The target is a substrate-binding domain-containing protein from Alphaproteobacteria.

Target sequence: MRIGALSTLSRNFQIGFLAPIIGCQDVEIVLRSGSANVLFEALQVMALDVVLTTEPPARDVFSSFIAHRVAEQKVLLHGTPHRLRHATLEEMLREEPVILPTDSSIRTGFDSLITRLGLRPQVAAEVDDMAMIRLLAREDAGLAITPAVVLADELREGLLVTAPFDLDIGEDFYAVTL

Starting minibinder: DDILDRFEKYFDNPFLKFWIILFKQKLRKADDSDDEDSEEERRRLLRIFKSIYEKYRDEFSEEEAEDMVFYLFLFN

The two are predicted to dock like this:
Amino acid sequence: MRIGALSTLSRNFQIGFLAPIIGCQDVEIVLRSGSANVLFEALQVMALDVVLTTEPPARDVFSSFIAHRVAEQKVLLHGTPHRLRHATLEEMLREEPVILPTDSSIRTGFDSLITRLGLRPQVAAEVDDMAMIRLLAREDAGLAITPAVVLADELREGLLVTAPFDLDIGEDFYAVTL
Amino acid sequence: DDILDRFEKYFDNPFLKFWIILFKQKLRKADDSDDEDSEEERRRLLRIFKSIYEKYRDEFSEEEAEDMVFYLFLFN
């Protein structure tokens, strides 16, 4: 089973997706990562069996693909406990640095949010990799803007905490096949 | 064929549903041919379905598990 995952996709999500076939002796798992276009081109020529992504393939280019929506997750703010002592979302975003994702629906949703609030948060880093966002949040660089699954271990251990504010930002996850 | 559709119905986990749909489609392709490679692929796919069922068996009630055994293993 040859699986391509969007390089910005969390490792914890990928493991959850694979769980039904992990340990199955009759299934060999081969994972690769890449950009959406590279992965979809590989799917088109049957070099991959499945593509994991956050956006469905463009129907006018990849009309033969079948997109299976396998999850929907809320995007929230997370950080070390001392960064989450604010009473309001506006106060928090005014005073705390953020770790911005790049070139994603999360970034678009966040930019819309801060525009509506009239805010310009301090940026600790701009990052295109959820694994790197996780590591930066662990090092107390600022607030991570992610689905909770990205930080599942850190949240369970209490190293990071989730702010109690709904951002009204969601992210869909797709498994795409021919 | 109808059995695999019923198997899919008993799982609410969308990840698990995806894998069942995918392997069901592969099984239908293997059934379209009579050659030795297609027969070996069909047997491999049926072992995959059994492995998935056994992994998630404990998530069913006794009644659901009995229905599942009836539908999965009558065709082995």

Nothing here has been assayed; every structure and every effect on binding is a model's prediction.

Honestly, the F15S+I21L+F23A+R47P mutant looks like a long step backward in predicted binding from the starting design, which serves as the template. In the template, binder Phe15 lies against target Phe13, Gly16, Phe17 and Val70, Phe23 covers target Met1 and Ile21, and Arg47 forms a salt bridge with target Asp26. The binder's own Ile21 only grazes target His68. The mutant cannot be placed reliably, plausibly because it gives up both rings and the charge while putting proline into a helix. Its edits are dropped.

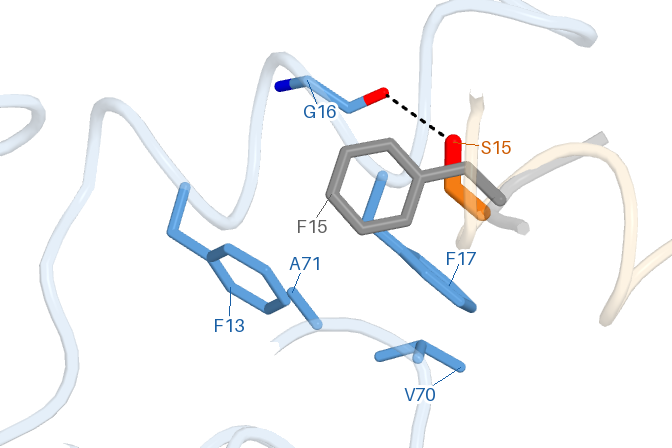
Binder edit F15S beside target Phe13, Gly16, Phe17 and Val70, with the old side chain gray, the new one orange and target residues blue. Dashes in these pictures mark polar contacts in a single prediction; only those that persist from model to model count as bonds in the text.

Checked in silico, F15Y+R44E+I48A+Y56L looks like a major downgrade, and the template stands. On the template's third helix, Arg44 hydrogen-bonds to the backbone of target Asp26, Ile48 rests against target Cys24, Asp26 and Val27, and Tyr56 meets target Pro20. No dependable complex emerges for the mutant. Glutamate may be repelled by Asp26, and alanine offers that target loop much less surface than isoleucine.

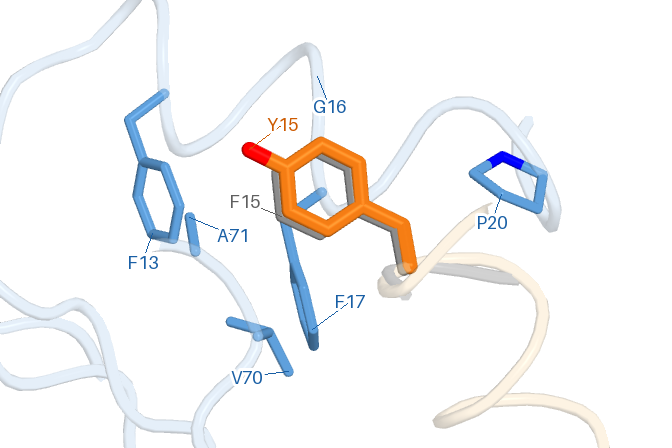
Binder edit F15Y near target Phe13, Gly16, Phe17, Pro20 and Val70.

Think of F15Y+L22V+K55E+Y56Q as a large predicted downgrade to binding, so it is set aside. Template Leu22 touches target Met1, and Lys55 donates hydrogen bonds to the backbone of target Ala19 and Ile22, which a glutamate carboxylate cannot do. Tyrosine again brings a hydroxyl to the nonpolar patch around binder position 15. With the mutant's placement uncertain, either change is only a suspect.

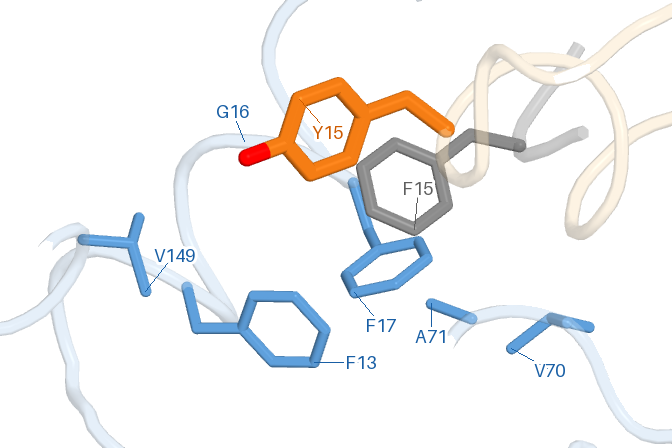
Binder edit F15Y with target Phe13, Gly16, Phe17, Val70 and Val149.

The L22F+K26R+S61T mutant looks like a clear improvement in predicted binding and becomes the template. Both new contact residues sit on the binder's second helix. Where Leu22 reached only target Met1, Phe22 also reaches Val50 and Thr177, and binder Trp19 now meets Val50 too. Lys26 merely brushed target Met1, whereas Arg26 forms a salt bridge with target Asp49. Loop position 61 has no lasting contact before or after. A broader hydrophobic face with an ion pair at its edge is a likely explanation, though their shares cannot be separated.

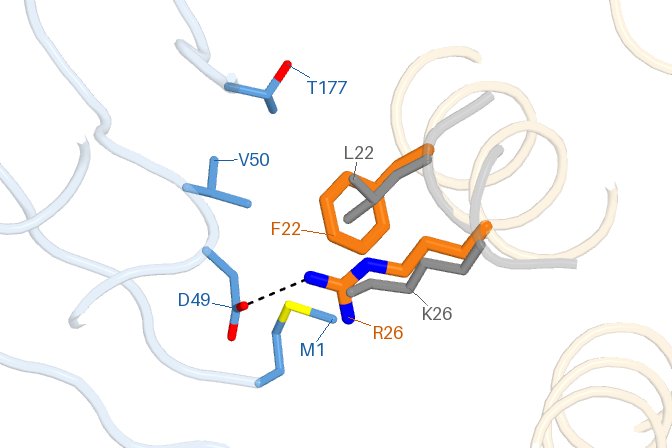
Binder edits L22F and K26R with target Met1, Asp49, Val50 and Thr177.

In silico, F23S+R44K+R47E+S51A looks like a steep downgrade and is discarded. Ser23 abandons target Met1 and Ile21. Lys44 stays beside target Asp26 without the backbone hydrogen bond, and Glu47 exchanges the Asp26 salt bridge for contact with target Gln25. Binder Trp19 loses Val50, and Ile48 shifts from target Asp26 toward Ile21. Ala51 sits closer to target Cys24 than serine did, apparently too little to repay the lost hydrophobic cover and charge pairing.

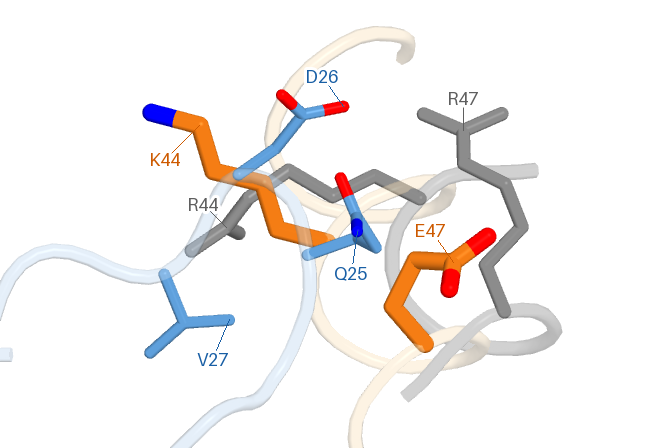
Binder edits R44K and R47E by target Gln25, Asp26 and Val27.

Count F15E+F18H+Y56M as a severe downgrade to predicted binding; the template is kept. Its Phe18 nestles among target Phe17, Val50, His68, Val70, Ala175 and Thr177, a mostly nonpolar surface built largely from strands. The model finds no convincing arrangement for the mutant. Burying a carboxylate and a polar imidazole where phenyl rings lay would probably cost more in lost hydration than this surface can return.

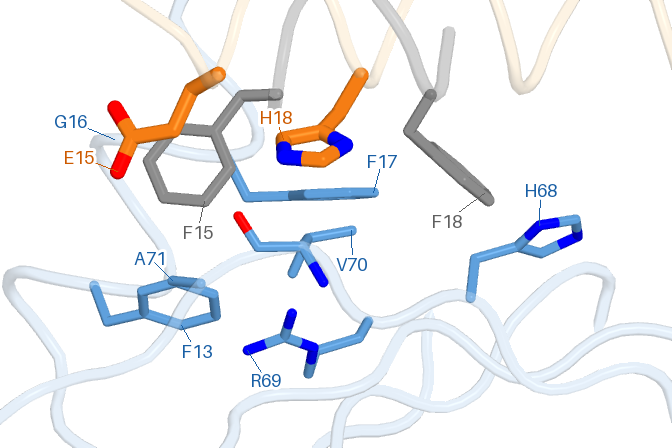
Binder edits F18H and F15E near target Phe13, Phe17, His68 and Val70.

Frankly, the F15L+F18R+S51I+I52V mutant looks like a big step backward in the model, and it goes no further. Template Ser51 and Ile52 only skim target Cys24 and Pro20, respectively, so the neighboring phenylalanines have more to lose. Leucine keeps the hydrophobic character without the flat face, and arginine brings a charge to a site with no acidic partner. These remain inferences, since the mutant has no trustworthy bound position.

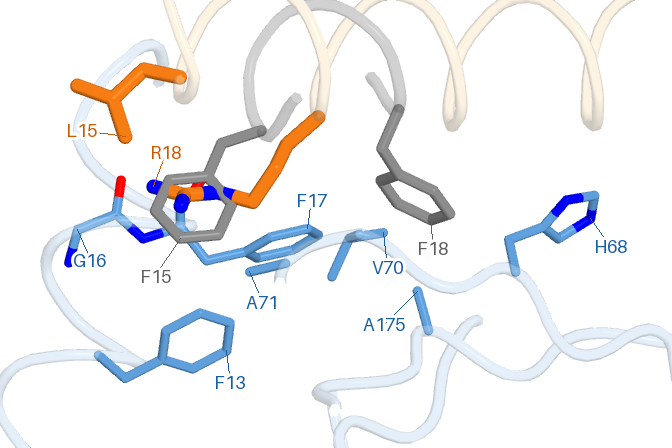
Binder edits F18R and F15L near target Phe13, Phe17, His68, Val70 and Ala175.

Checked computationally, P14I+F18N+R44K looks like a large downgrade and is not retained. Ile14 touches target Val70 as proline did, but Asn18 keeps only Val70 from the phenylalanine's whole pocket, and Lys44 scarcely reaches target Asp26. Binder Trp19 loses target Ile3 and Val50, and Phe22 also loses Val50. Binder Leu4 picks up target Ala152, Leu155 and Arg156, evidently without compensating. The pattern suggests that the ring at position 18 helps seat its neighbors.

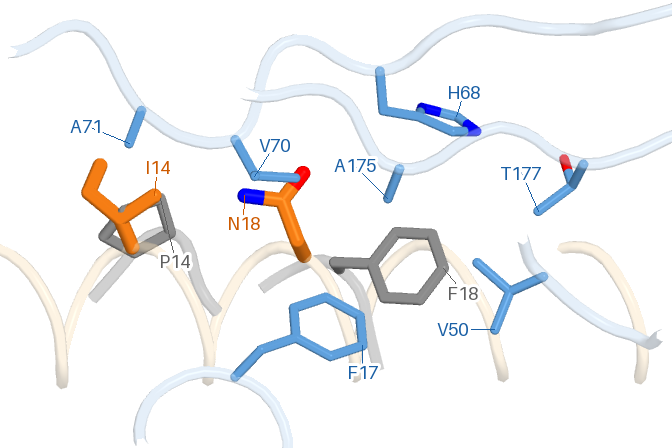
Binder edits F18N and P14I with target Phe17, Val50, His68, Val70, Ala175 and Thr177.

Think of P14F+F18Y+W19L+F23R as a heavy loss of predicted binding that leaves the template in place. Template Trp19 spans target Met1, Ile3, Phe17, Pro20, Ile21 and Val50 and hydrogen-bonds to the Phe17 backbone. Leucine has neither the indole's breadth nor its donor, while Tyr18 and Arg23 bring polar groups to greasy surroundings. The mutant's orientation is unresolved, so the blame cannot be divided.

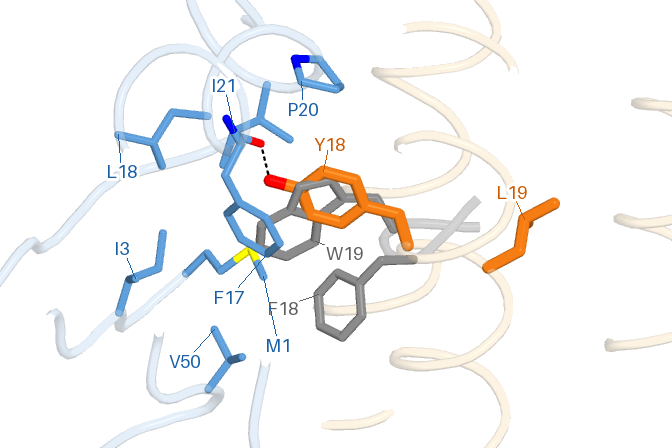
Binder edits F18Y and W19L among target Met1, Ile3, Phe17, Pro20, Ile21 and Val50.

The F18L+I52L+Y56F mutant looks like a major step backward in predicted binding and is left behind. These are conservative edits, yet no reliable complex forms in the model. Leucine may underfill the pocket between target Phe17 and the strands, suggesting that shape matters as well as hydrophobicity. The two edits beside target Pro20 could also contribute.

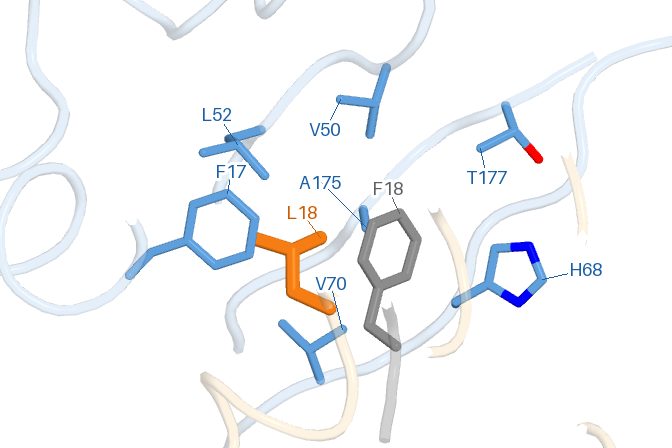
Binder edit F18L with target Phe17, Val50, His68, Val70, Ala175 and Thr177.

Tested in silico, F22Y+R47L+I48Y looks like a sharp downgrade, and the template holds. Tyr22 preserves the ring's contacts with target Met1, Val50 and Thr177, but the polar links fall away. Leu47 cannot pair with target Asp26, and Tyr48 keeps Val27 while leaving Asp26. The unedited binder Arg26 and Arg44 lose their Asp49 salt bridge and Asp26 backbone bond, respectively. Hydrophobic contact alone seems insufficient here.

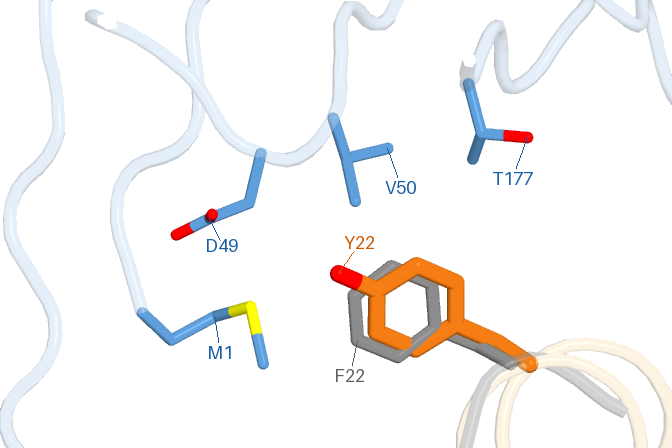
Binder edit F22Y beside target Met1, Asp49, Val50 and Thr177.

Regard F15M+F18H+F23H+Y56A as a large downgrade to modelled binding, also discarded. Every edit replaces an aromatic residue that touches the target, and the mutant's binding mode is undetermined. Methionine is more flexible than phenylalanine, histidine is smaller and more polar, and alanine may not reach target Pro20. Together they probably erode too much of the nonpolar face.

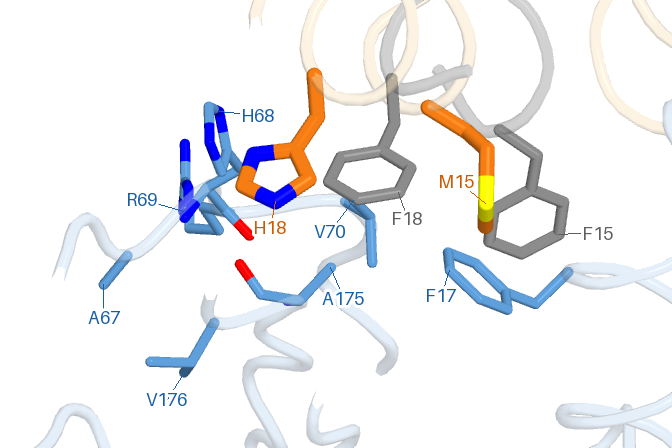
Binder edits F18H and F15M, laid onto the template's pose, near target Phe17, His68, Val70 and Ala175.

Honestly, the I21V+I52T+Y56H mutant looks like a long step backward in the prediction, so the template remains. Binder position 21 stays off the target, and Thr52 grazes target Cys24 as well as Pro20. His56 keeps the contact with Pro20 and adds a hydrogen bond to its backbone, while binder Arg44 loses some contact with target Asp26. These small shifts do not explain so large a decline, but they show that an added hydrogen bond guarantees nothing.

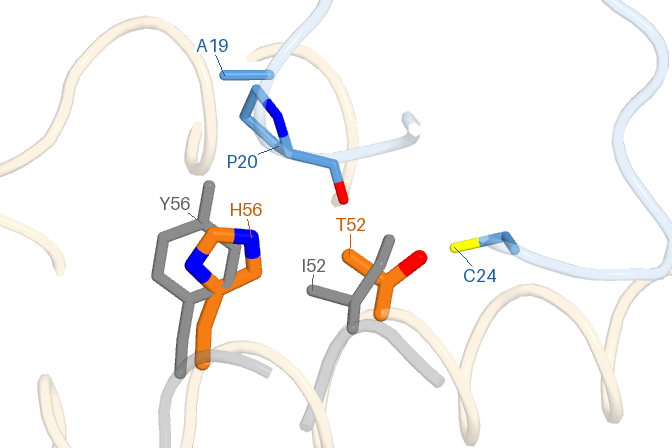
Binder edits Y56H and I52T near target Ala19, Pro20 and Cys24.

Checked in silico, F18N+I21V+F23M looks like a serious downgrade and is dropped. The model cannot settle on a placement. Asparagine again puts a small amide in the binder's Phe18 site, and methionine replaces the ring over target Met1 and Ile21. Weakening both spots may leave the second helix without a well-defined seat.

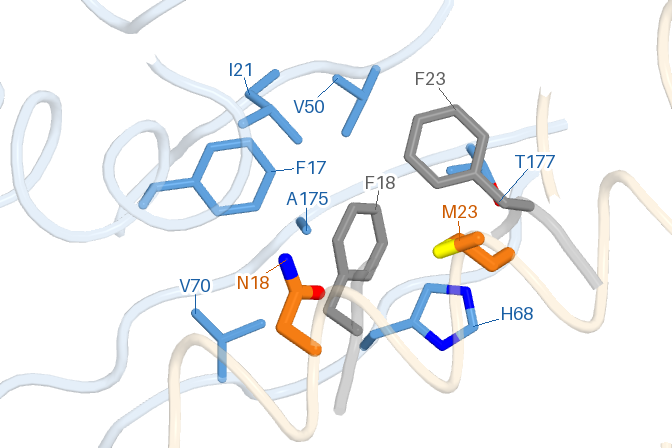
Binder edits F18N and F23M with target Phe17, Ile21, Val50, His68 and Val70.

Think of P14F+F18L+R44A+K55G as a deep cut in predicted binding; none of it is carried forward. Alanine and glycine remove the side chains that hydrogen-bond to the target backbone at Asp26, Ala19 and Ile22, and glycine also tends to loosen a helix. With the binder's Phe18 ring gone too, both contacting helices are likely compromised, although no credible complex is available to show it.

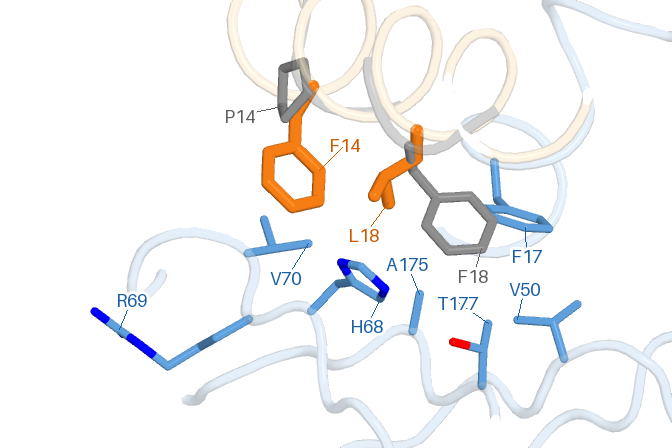
Binder edits F18L and P14F near target Phe17, Val50, His68, Val70 and Thr177.

The D1S+L16V+S33A+F60I mutant looks like a big improvement in predicted binding and takes over as the template. Val16 lies against target Pro20 as leucine did, and neighboring binder Phe15 now reaches Pro20 as well. Binder loop positions 1, 33 and 60 have no persistent target contact before or after. The smaller valine may let the helix settle closer, or the loop edits may help the binder's fold. The contacts do not account for the size of the gain, and no single edit can claim it.

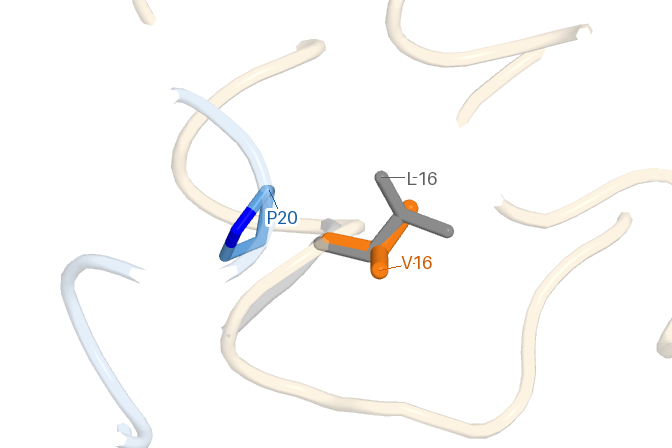
Binder edit L16V beside target Pro20.

In silico, E41Q+L72R+F75L looks like a plain downgrade and is not adopted. Binder position 41 on the third helix and positions 72 and 75 on the fourth make no sustained contact with the target in either design, so the interface offers no explanation. Changing hydrophobic residues on the fourth helix might disturb the fold that supports the binding face.

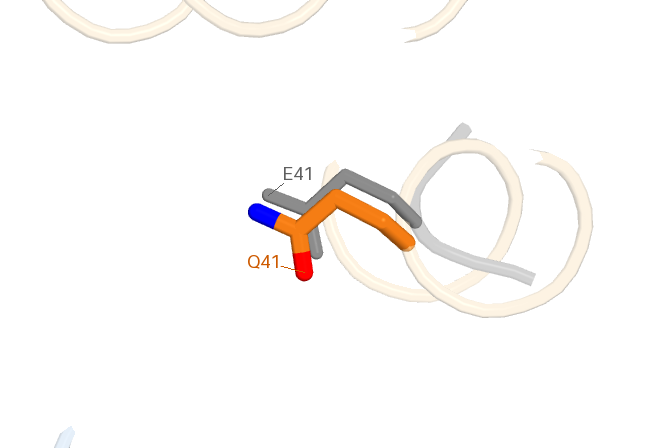
Binder edit E41Q, with no target residue near enough to draw.

Take F15K+F22W+F23L+S51K as a large predicted downgrade to binding. Lys15 keeps target Phe17 and Val70 but gives up Phe13, Gly16 and Pro20. Trp22 stays on target Met1 while trading Val50 and Thr177 for Ile21, and Leu23 leaves the target. Binder Val16 loses Pro20, Trp19 loses Ile3, and the Arg26 salt bridge to target Asp49 disappears. Lys51 gains contact with target Pro20 and Cys24, and binder Ile52 with Pro20, but these additions apparently cannot replace a well-fitted aromatic cluster. The template is unchanged.

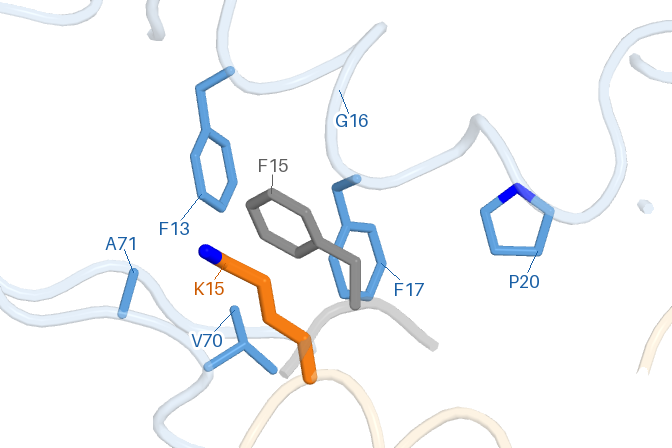
Binder edit F15K with target Phe13, Gly16, Phe17, Pro20 and Val70.

The best design is therefore the starting minibinder with L22F+K26R+S61T and D1S+L16V+S33A+F60I. It is predicted to bind far better than the start, with a confidently modelled interface.

Final sequence: SDILDRFEKYFDNPFVKFWIIFFKQRLRKADDADDEDSEEERRRLLRIFKSIYEKYRDEITEEEAEDMVFYLFLFN

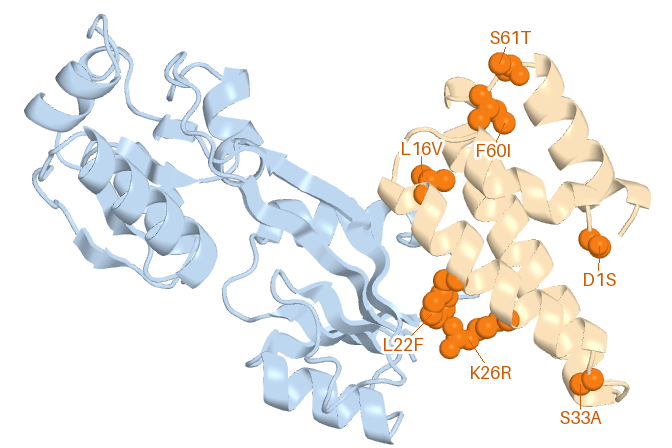
The final complex, with the target pale blue, the binder pale orange and side chains that differ from the start as orange spheres.

The predictions favor a binder that presents an aromatic helix face to this target's nonpolar patch. Binder Phe15 covers target Phe13, Gly16 and Phe17, Phe18 fills the site by Val50, His68, Val70 and Ala175, and Trp19 stretches from Met1 to Pro20 while bonding to the Phe17 backbone. Binder Phe22 extends the face to Val50 and Thr177, and Phe23 covers Met1 and Ile21. Binder Pro14 meets target Val70, while Val16 and Tyr56 flank target Pro20.

Around that core, the predictions favor basic side chains: binder Arg26 for target Asp49, Arg44 and Arg47 for target Asp26, and Lys55 for the backbone of target Ala19 and Ile22, with binder Ile48 against the Cys24–Val27 loop. They disfavor smaller, more polar or charged replacements for the aromatic core, acidic residues facing Asp26, and the assumption that residues away from the interface are free to change. Even tyrosine or leucine in place of binder Phe15 or Phe18 appears only in mutants that fare much worse. Because every mutant combines edits, these preferences are inferred from combinations and are not established for any position alone.